Student: What are we starting from, and how does it sit on the target?

Tutor: The binder is a nanobody, and the target is the UPF0102 protein E6Q06_03915 from a Candidatus Moranbacteria bacterium, possibly just one domain of it. Every structure and outcome here is computed, not measured. The starting design finds no dependable position on the target.

Student: These are the sequences, each numbered consecutively, with no antibody numbering scheme.

Target: MWNSADIGRAGEDAAAKHLTAHGYRIRERNYANIRGIRLGEIDIVAERKGEIVFVEVKAVFLDSGKESRLPEWQVNRSKLRKMEKAAGAYLKERKIEDRDYSFDVVAVTFRPGKEPEIRHLDHVFFS

Starting nanobody: QVQLQESGGGLVQAGGSLRLSCAASGNFDSGSPMGWYRQAPGKEREFVAAIKGGGSTRYADSVKGRFTISRDNAKNTVYLQMNSLKPEDTAVYYCASPDLSYWGQGTQVTVSS

Co-folded model of the target and the binder:
């Protein structure tokens, strides 16, 4: 049985593979601002067709005897606001503030003996 | 609570046009972003278009140049003008609120060849 850290790492790996297979280029993983201001974290920073894409990865392991709610593309509003601030910090730190950007959610479901199920919701929007 | 009501779907021939509407009611801020997603049978729900309160828009690559999103802030309504429709545009179209907290029930668009 995988612990939550193992599920999270496997989920990010699966999401990165999915993104690459769909024409995204991975720029960074697990970005966090370290300049003494706590702004939040971004699981994956990618790029596609000149656009920077900030990706939230959600992962769950469902064994055969249990069915719980699958990870959905819904993201906690507070989490999204922290991601937006972290995205701003990323763009400034990398000196690419003029680039277009968007936010995606990738939900990964693991089941015993099966390939991961990927649900990818692109261009999540908020305020 | 926010309620979103889509309308304007239907059957249309390829090359034709439809205009979808989404009216927001309840505790909805009139300047909030709104958008459209769609889902074809057996496929994932995918982004189509969004508009912010200030009027800036975004489109999926597959619909750029054919679809136009607009809004009427006085009516809390967004519109999706769909031109040059293709059979691959066949889907249930859903209106969505910011952060995707609220969805409409969907309106069916069917494009026949």
């Amino acid at each position: 049985m995988w612990n939550s850290a193992d599920i999270g790492r496997a989920g990010e790996d699966a999401a990165a593979k999915h993104l690459t297979a769909h024409g995204y280029r991975i720029r960074e993983r697990n970005y966090a601002n370290i300049r003494g201001i706590r702004l939040g974290e971004i699981d994956i920073v990618a790029e596609r067709k000149g656009e920077i894409v900030f990706v939230e990865v959600k992962a769950v392991f469902l064994d055969s005897g249990k069915e719980s709610r699958l990870p959905e593309w819904q993201v906690n509003r507070s989490k999204l606001r922290k991601m937006e601030k972290a995205a701003g910090a990323y763009l400034k730190e990398r000196k690419i503030e003029d680039r277009d950007y968007s936010f995606d959610v990738v939900a990964v479901t693991f089941r015993p003996g099966k390939e991961p199920e990927i649900r990818h919701l692109d261009h999540v929007f908020f305020s | 609570q926010v309620q979103l009501q889509e309308s304007g779907g239907g059957l249309v021939q390829a090359g034709g046009s439809l205009r979808l509407s989404c009216a927001a009611s309840g505790n909805f801020d009139s300047g909030s972003p709104m958008g459209w997603y769609r889902q074809a049978p057996g496929k994932e729900r995918e982004f189509v278009a969004a508009i912010k309160g200030g009027g800036s828009t975004r489109y999926a690559d597959s619909v750029k140049g054919r679809f136009t999103i607009s809004r009427d802030n006085a009516k809390n309504t967004v519109y999706l003008q769909m031109n040059s429709l293709k059979p691959e545009d066949t889907a249930v179209y859903y209106c969505a609120s910011p952060d995707l907290s609220y969805w409409g029930q969907g309106t069916q668009v069917t494009v026949s060849s």

What happens with R58V in CDR2 and D99W in CDR3?

Tutor: The pair is predicted to be harmless, with no real gain. The design does settle into a pose, with V58 against the target's H123 and W99 against its L80, E84 and F125. Those contacts bring no advantage, so the starting design remains the parent, the best so far, on which the next change is made.

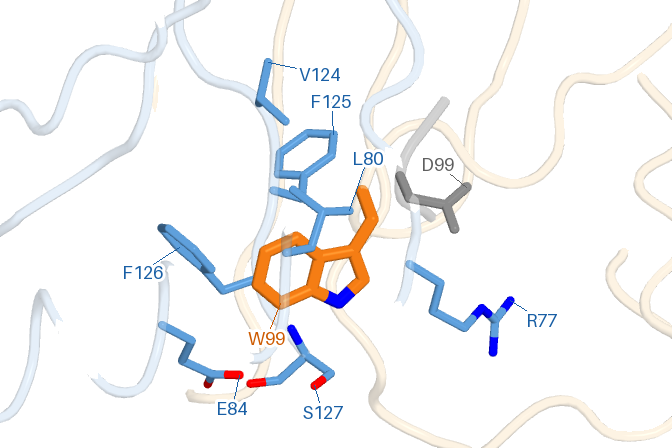
D99W near the target's L80, E84 and F125, with the old side chain gray, the new one orange and target residues blue. Only one of the repeated predictions is pictured each time, with dashes for its possible hydrogen bonds; some don't hold up in repeat predictions, and the text doesn't count them.

Student: What about A50S, in CDR2?

Tutor: That is predicted to be helpful. Where the parent has no settled pose, S50 now rests against the target's F125. Serine adds only a hydroxyl, and this contact alone doesn't explain the gain. A50S is carried forward.

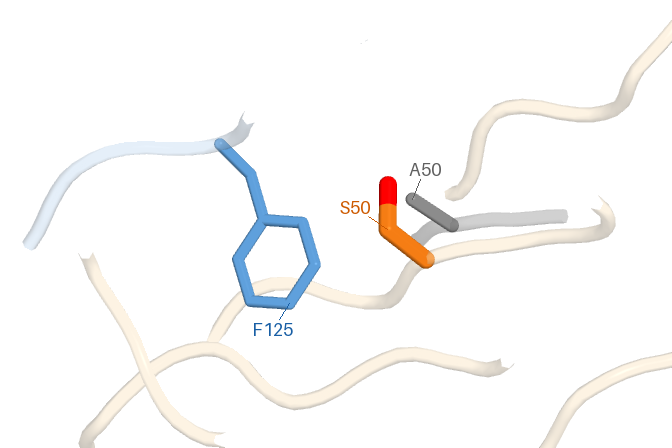
A50S beside the target's F125.

Student: And R58W with L100P in CDR3?

Tutor: Together they are predicted to be very harmful. In the parent, R58 forms a salt bridge with the target's E51 and a hydrogen bond to the backbone of its Y101, while L100 lies against the target's L121 and V124. Tryptophan lacks the charge, and proline shortens the hydrophobic side chain and constrains the loop. Either could explain why the pose becomes unreliable.

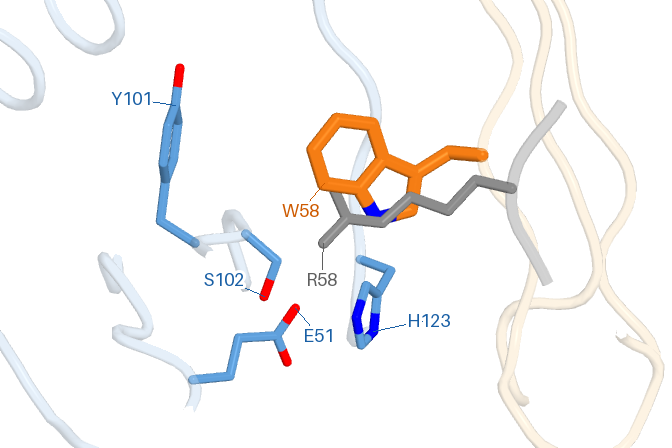
R58W with the target's E51, Y101 and H123.

Student: How does S97D, in CDR3, fare?

Tutor: It is predicted to be harmful. S97 only grazes the target's F125, and with aspartate the binder has no clear placement. Perhaps a charge is hard to accommodate so near that ring.

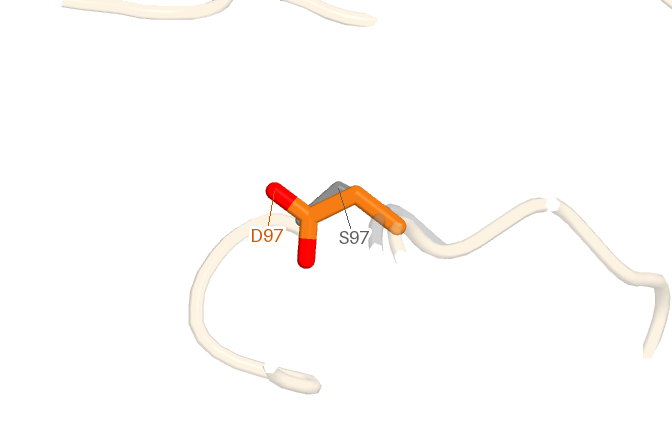
S97D, with no target residue close enough to be drawn.

Student: Suppose we combine S50Q with S101N in CDR3.

Tutor: The combination is predicted to be harmless. Q50 meets the target's F125 as serine does, so that spot seems to accept a longer polar side chain. S101 has no lasting contact, whereas N101 brushes the target's R77, and the binder's P98 gains contact with F125. With no net benefit, the parent stays.

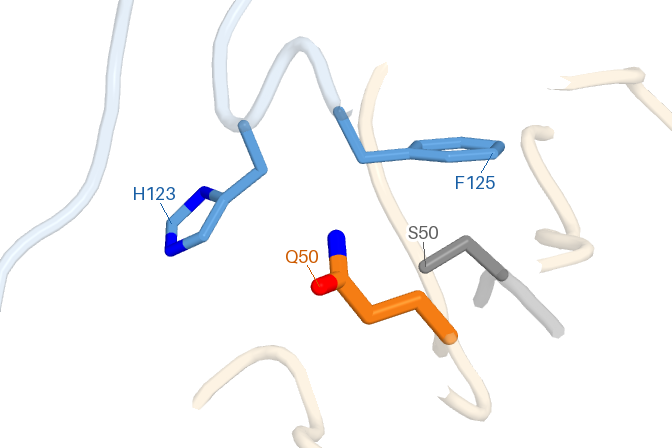
S50Q near the target's H123 and F125.

Student: What if S97D comes with D99Y?

Tutor: This design is predicted to be very harmful, and no trustworthy pose remains. Besides S97's faint touch on the target's F125, it gives up D99's contacts: packing with the target's R77 and L80, a salt bridge to R77 and a backbone-to-backbone hydrogen bond with F125. S97D alone costs less, which suggests tyrosine adds to the damage in this setting.

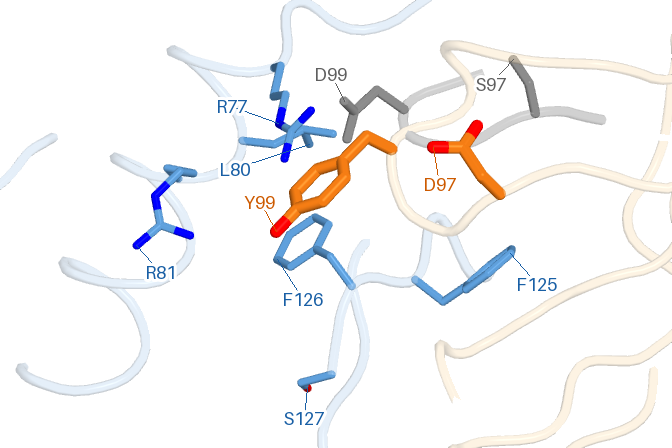
D99Y and S97D, with the target's R77, L80 and F125.

Student: How about P33A in CDR1 together with D99S?

Tutor: They are predicted to be helpful, and both enter the parent. P33 touches the target's F125 and S127, while A33 keeps only F125. S99 retains the backbone bond to F125 but gives up the salt bridge and packing. Elsewhere, the binder's D61 gains a salt bridge with the target's K49, and the binder's E44 leaves the target's H120. Neither change can be credited alone, but the salt bridge from position 99 appears dispensable.

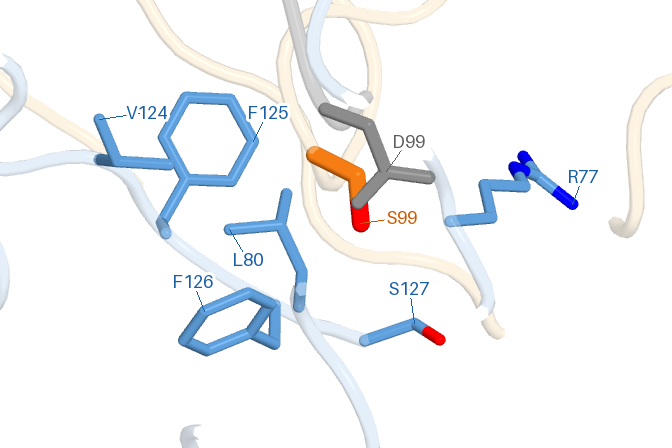
D99S with the target's R77, L80 and F125.

Student: Then what does S99L do?

Tutor: It is predicted to be harmless and no more. Leucine keeps the backbone bond to the target's F125 and adds contact with its R77, L80 and F126, while the binder's R58 reaches the target's H123. The extra packing earns nothing, suggesting that the backbone matters most here. Serine stays.

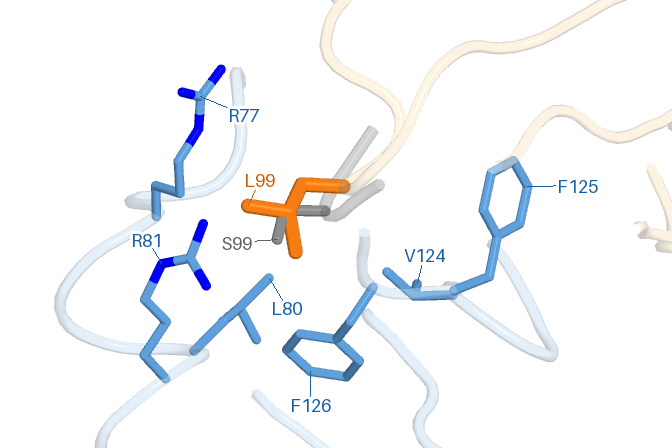
S99L among the target's R77, L80, F125 and F126.

Student: And P98R, next door in CDR3?

Tutor: Arginine there is predicted to be harmful. P98 sits against the target's F126 and S127. R98 loses those contacts and brings a positive charge close to the target's R77, so repulsion is a likely cause.

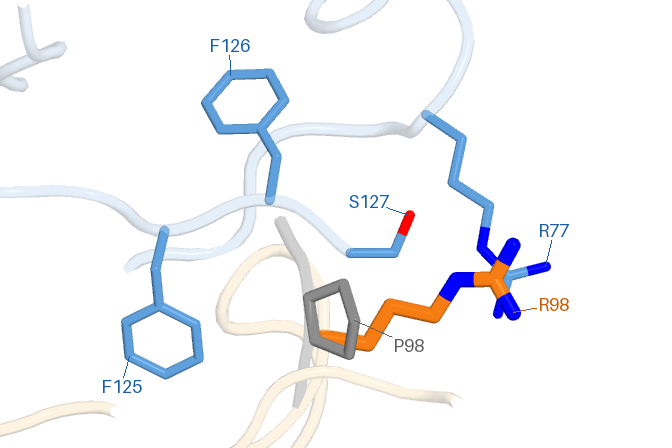
P98R with the target's R77, F126 and S127.

Student: What comes of S99G plus S101G?

Tutor: The two glycines are predicted to be harmful. The backbone bond from position 99 shifts from the target's F125 to its V75. S101, which in this parent hydrogen-bonds to the target's R77, gives way to a glycine that just skims the target's Q74. The binder's L100 also loses the target's L121 and V124, and its F47 loses the target's D122. A more flexible CDR3 may be slipping out of register.

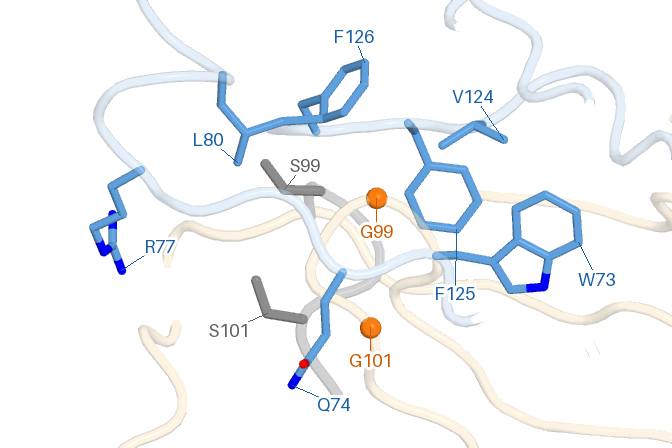
S99G and S101G with the target's Q74, R77 and F125.

Student: What about M34E, in CDR1?

Tutor: That change is predicted to be very harmful. M34 hardly contacts the target's F125, yet glutamate leaves the binder without a settled pose. This methionine usually points into a nanobody's core, so a buried charge may disturb the fold.

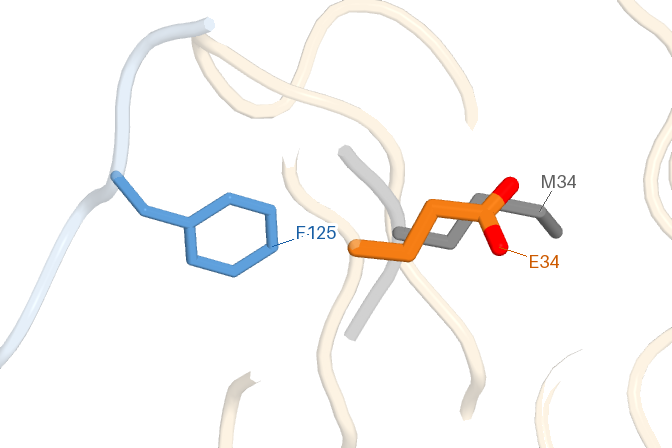
M34E near the target's F125.

Student: And A33F?

Tutor: Phenylalanine is predicted to be very harmful too. A33 nestles against the target's F125, and with the large ring no reliable pose emerges. Both proline and alanine fit, so the space probably suits only compact residues.

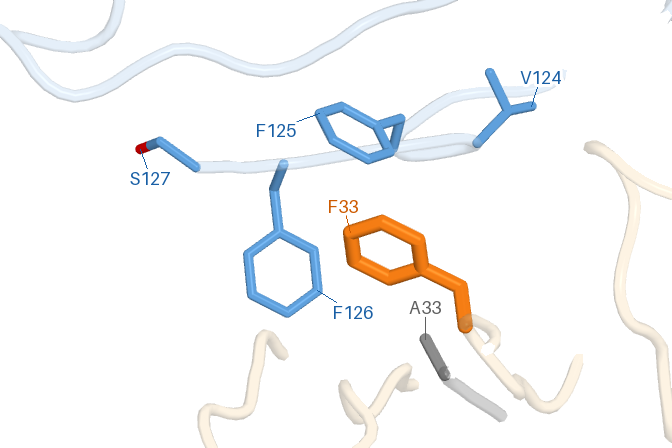
A33F with the target's F125, F126 and S127.

Student: How do G35K in CDR1 and S101T do together?

Tutor: They are predicted to be very harmful. In the parent, G35 lightly touches the target's F125 and S101 hydrogen-bonds to its R77; afterwards the placement is uncertain. Threonine keeps a hydroxyl while lysine adds bulk and charge, making lysine the likelier cause, though this design can't separate them.

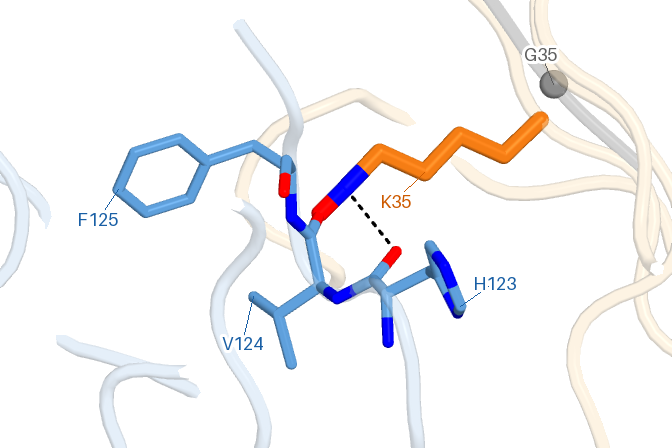
G35K with the target's H123, V124 and F125.

Student: What does P98D give?

Tutor: It is predicted to be very helpful, and joins the parent. Proline only lies against the target's F126 and S127. Aspartate keeps the F126 contact, forms a salt bridge with the target's R77, and hydrogen-bonds to both the backbone and side chain of S127. The binder's A33 trades its F125 contact for a backbone hydrogen bond to S127, its F47 gains F125, and its D61 loses the bridge to the target's K49. Set beside P98R, this suggests that complementing R77's charge matters here.

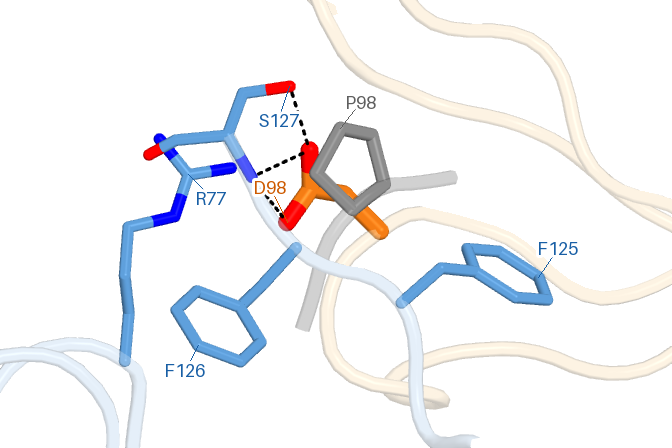
P98D with the target's R77, F126 and S127.

Student: On that parent, what about G35N?

Tutor: Asparagine is predicted to be very harmful. Glycine's slight contact with the target's F125 gives way to no dependable pose at all. Having no side chain, glycine may leave room that the ring needs.

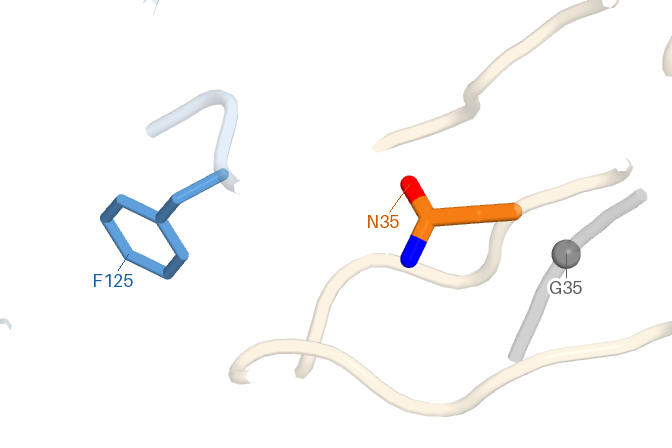
G35N beside the target's F125.

Student: And a hydrophobic residue, G35L?

Tutor: It too is predicted to be very harmful. Leucine could in principle pack with the target's F125, which glycine only brushes, but the binder loses its placement. That points to size more than polarity.

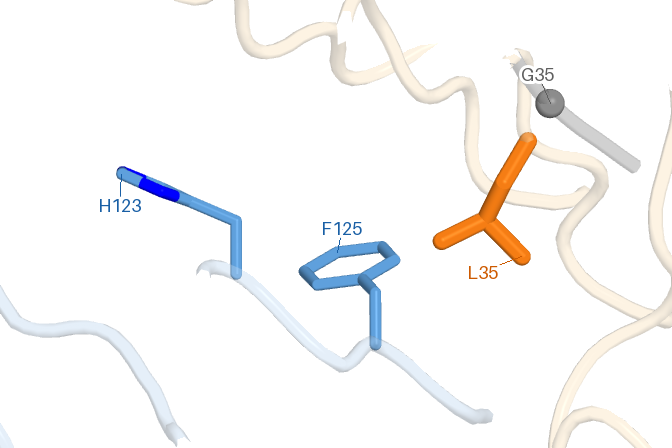
G35L with the target's H123 and F125.

Student: What does G35K do by itself?

Tutor: Alone, it is predicted to be very harmful. The pose that holds glycine near the target's F125 is again lost, so on this parent lysine does the damage without S101T.

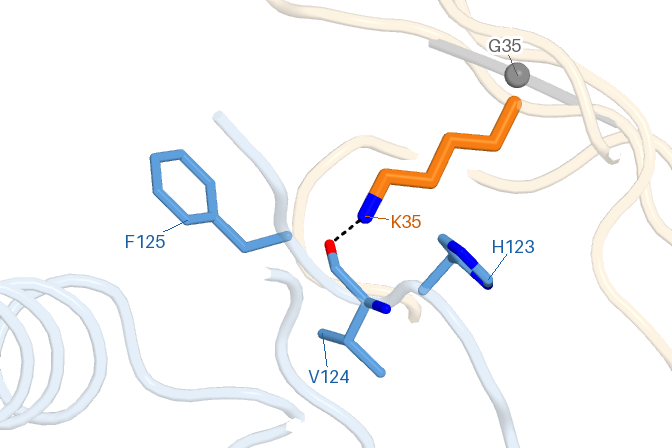
G35K near the target's H123, V124 and F125.

Student: And something small, G35S?

Tutor: Even serine is predicted to be very harmful, with no convincing pose. Glycine's faint contact with the target's F125 probably reflects a close fit, though its backbone freedom may also matter.

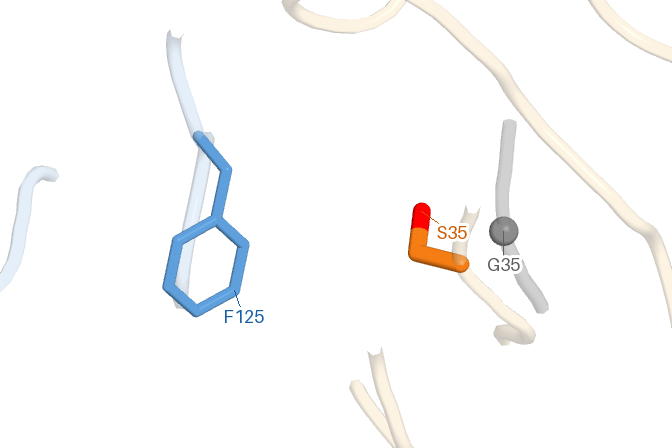
G35S beside the target's F125.

Student: Which design is best overall?

Tutor: The one carrying P33A, A50S, P98D and D99S. It is predicted to bind far better than the start, although its modelled interface is only moderately confident.

Final nanobody: QVQLQESGGGLVQAGGSLRLSCAASGNFDSGSAMGWYRQAPGKEREFVASIKGGGSTRYADSVKGRFTISRDNAKNTVYLQMNSLKPEDTAVYYCASDSLSYWGQGTQVTVSS

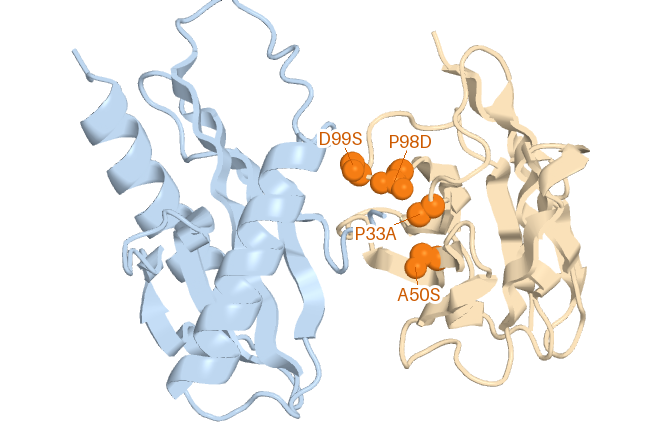
The whole final complex, with the target pale blue, the binder pale orange and side chains that differ from the start as orange spheres.

Student: So what does this target want from a binder?

Tutor: The predictions favor gripping the end of the target chain, L121 to S127, and especially F125. The binder's Y37, F47, S50 and L100 surround that ring, while its R45, Y37, L100 and W103 cover the target's L121. Y37 and F47 also hydrogen-bond to this stretch, and W103 meets the target's W73, though these framework residues go untested.

In CDR3, the predictions favor aspartate at 98 facing the target's R77 and S127, a backbone bond from 99 to F125, with serine or leucine equally acceptable, and hydrophobic leucine at 100. They also favor keeping the binder's R58 opposite the target's E51, a small polar residue at 50, a compact one at 33 and glycine at 35. They disfavor positive charge at 98, acids at 34 or 97, paired glycines at 99 and 101, the combination of R58W and L100P, and added bulk at 33 or 35, where the target's F125 seems to need the room.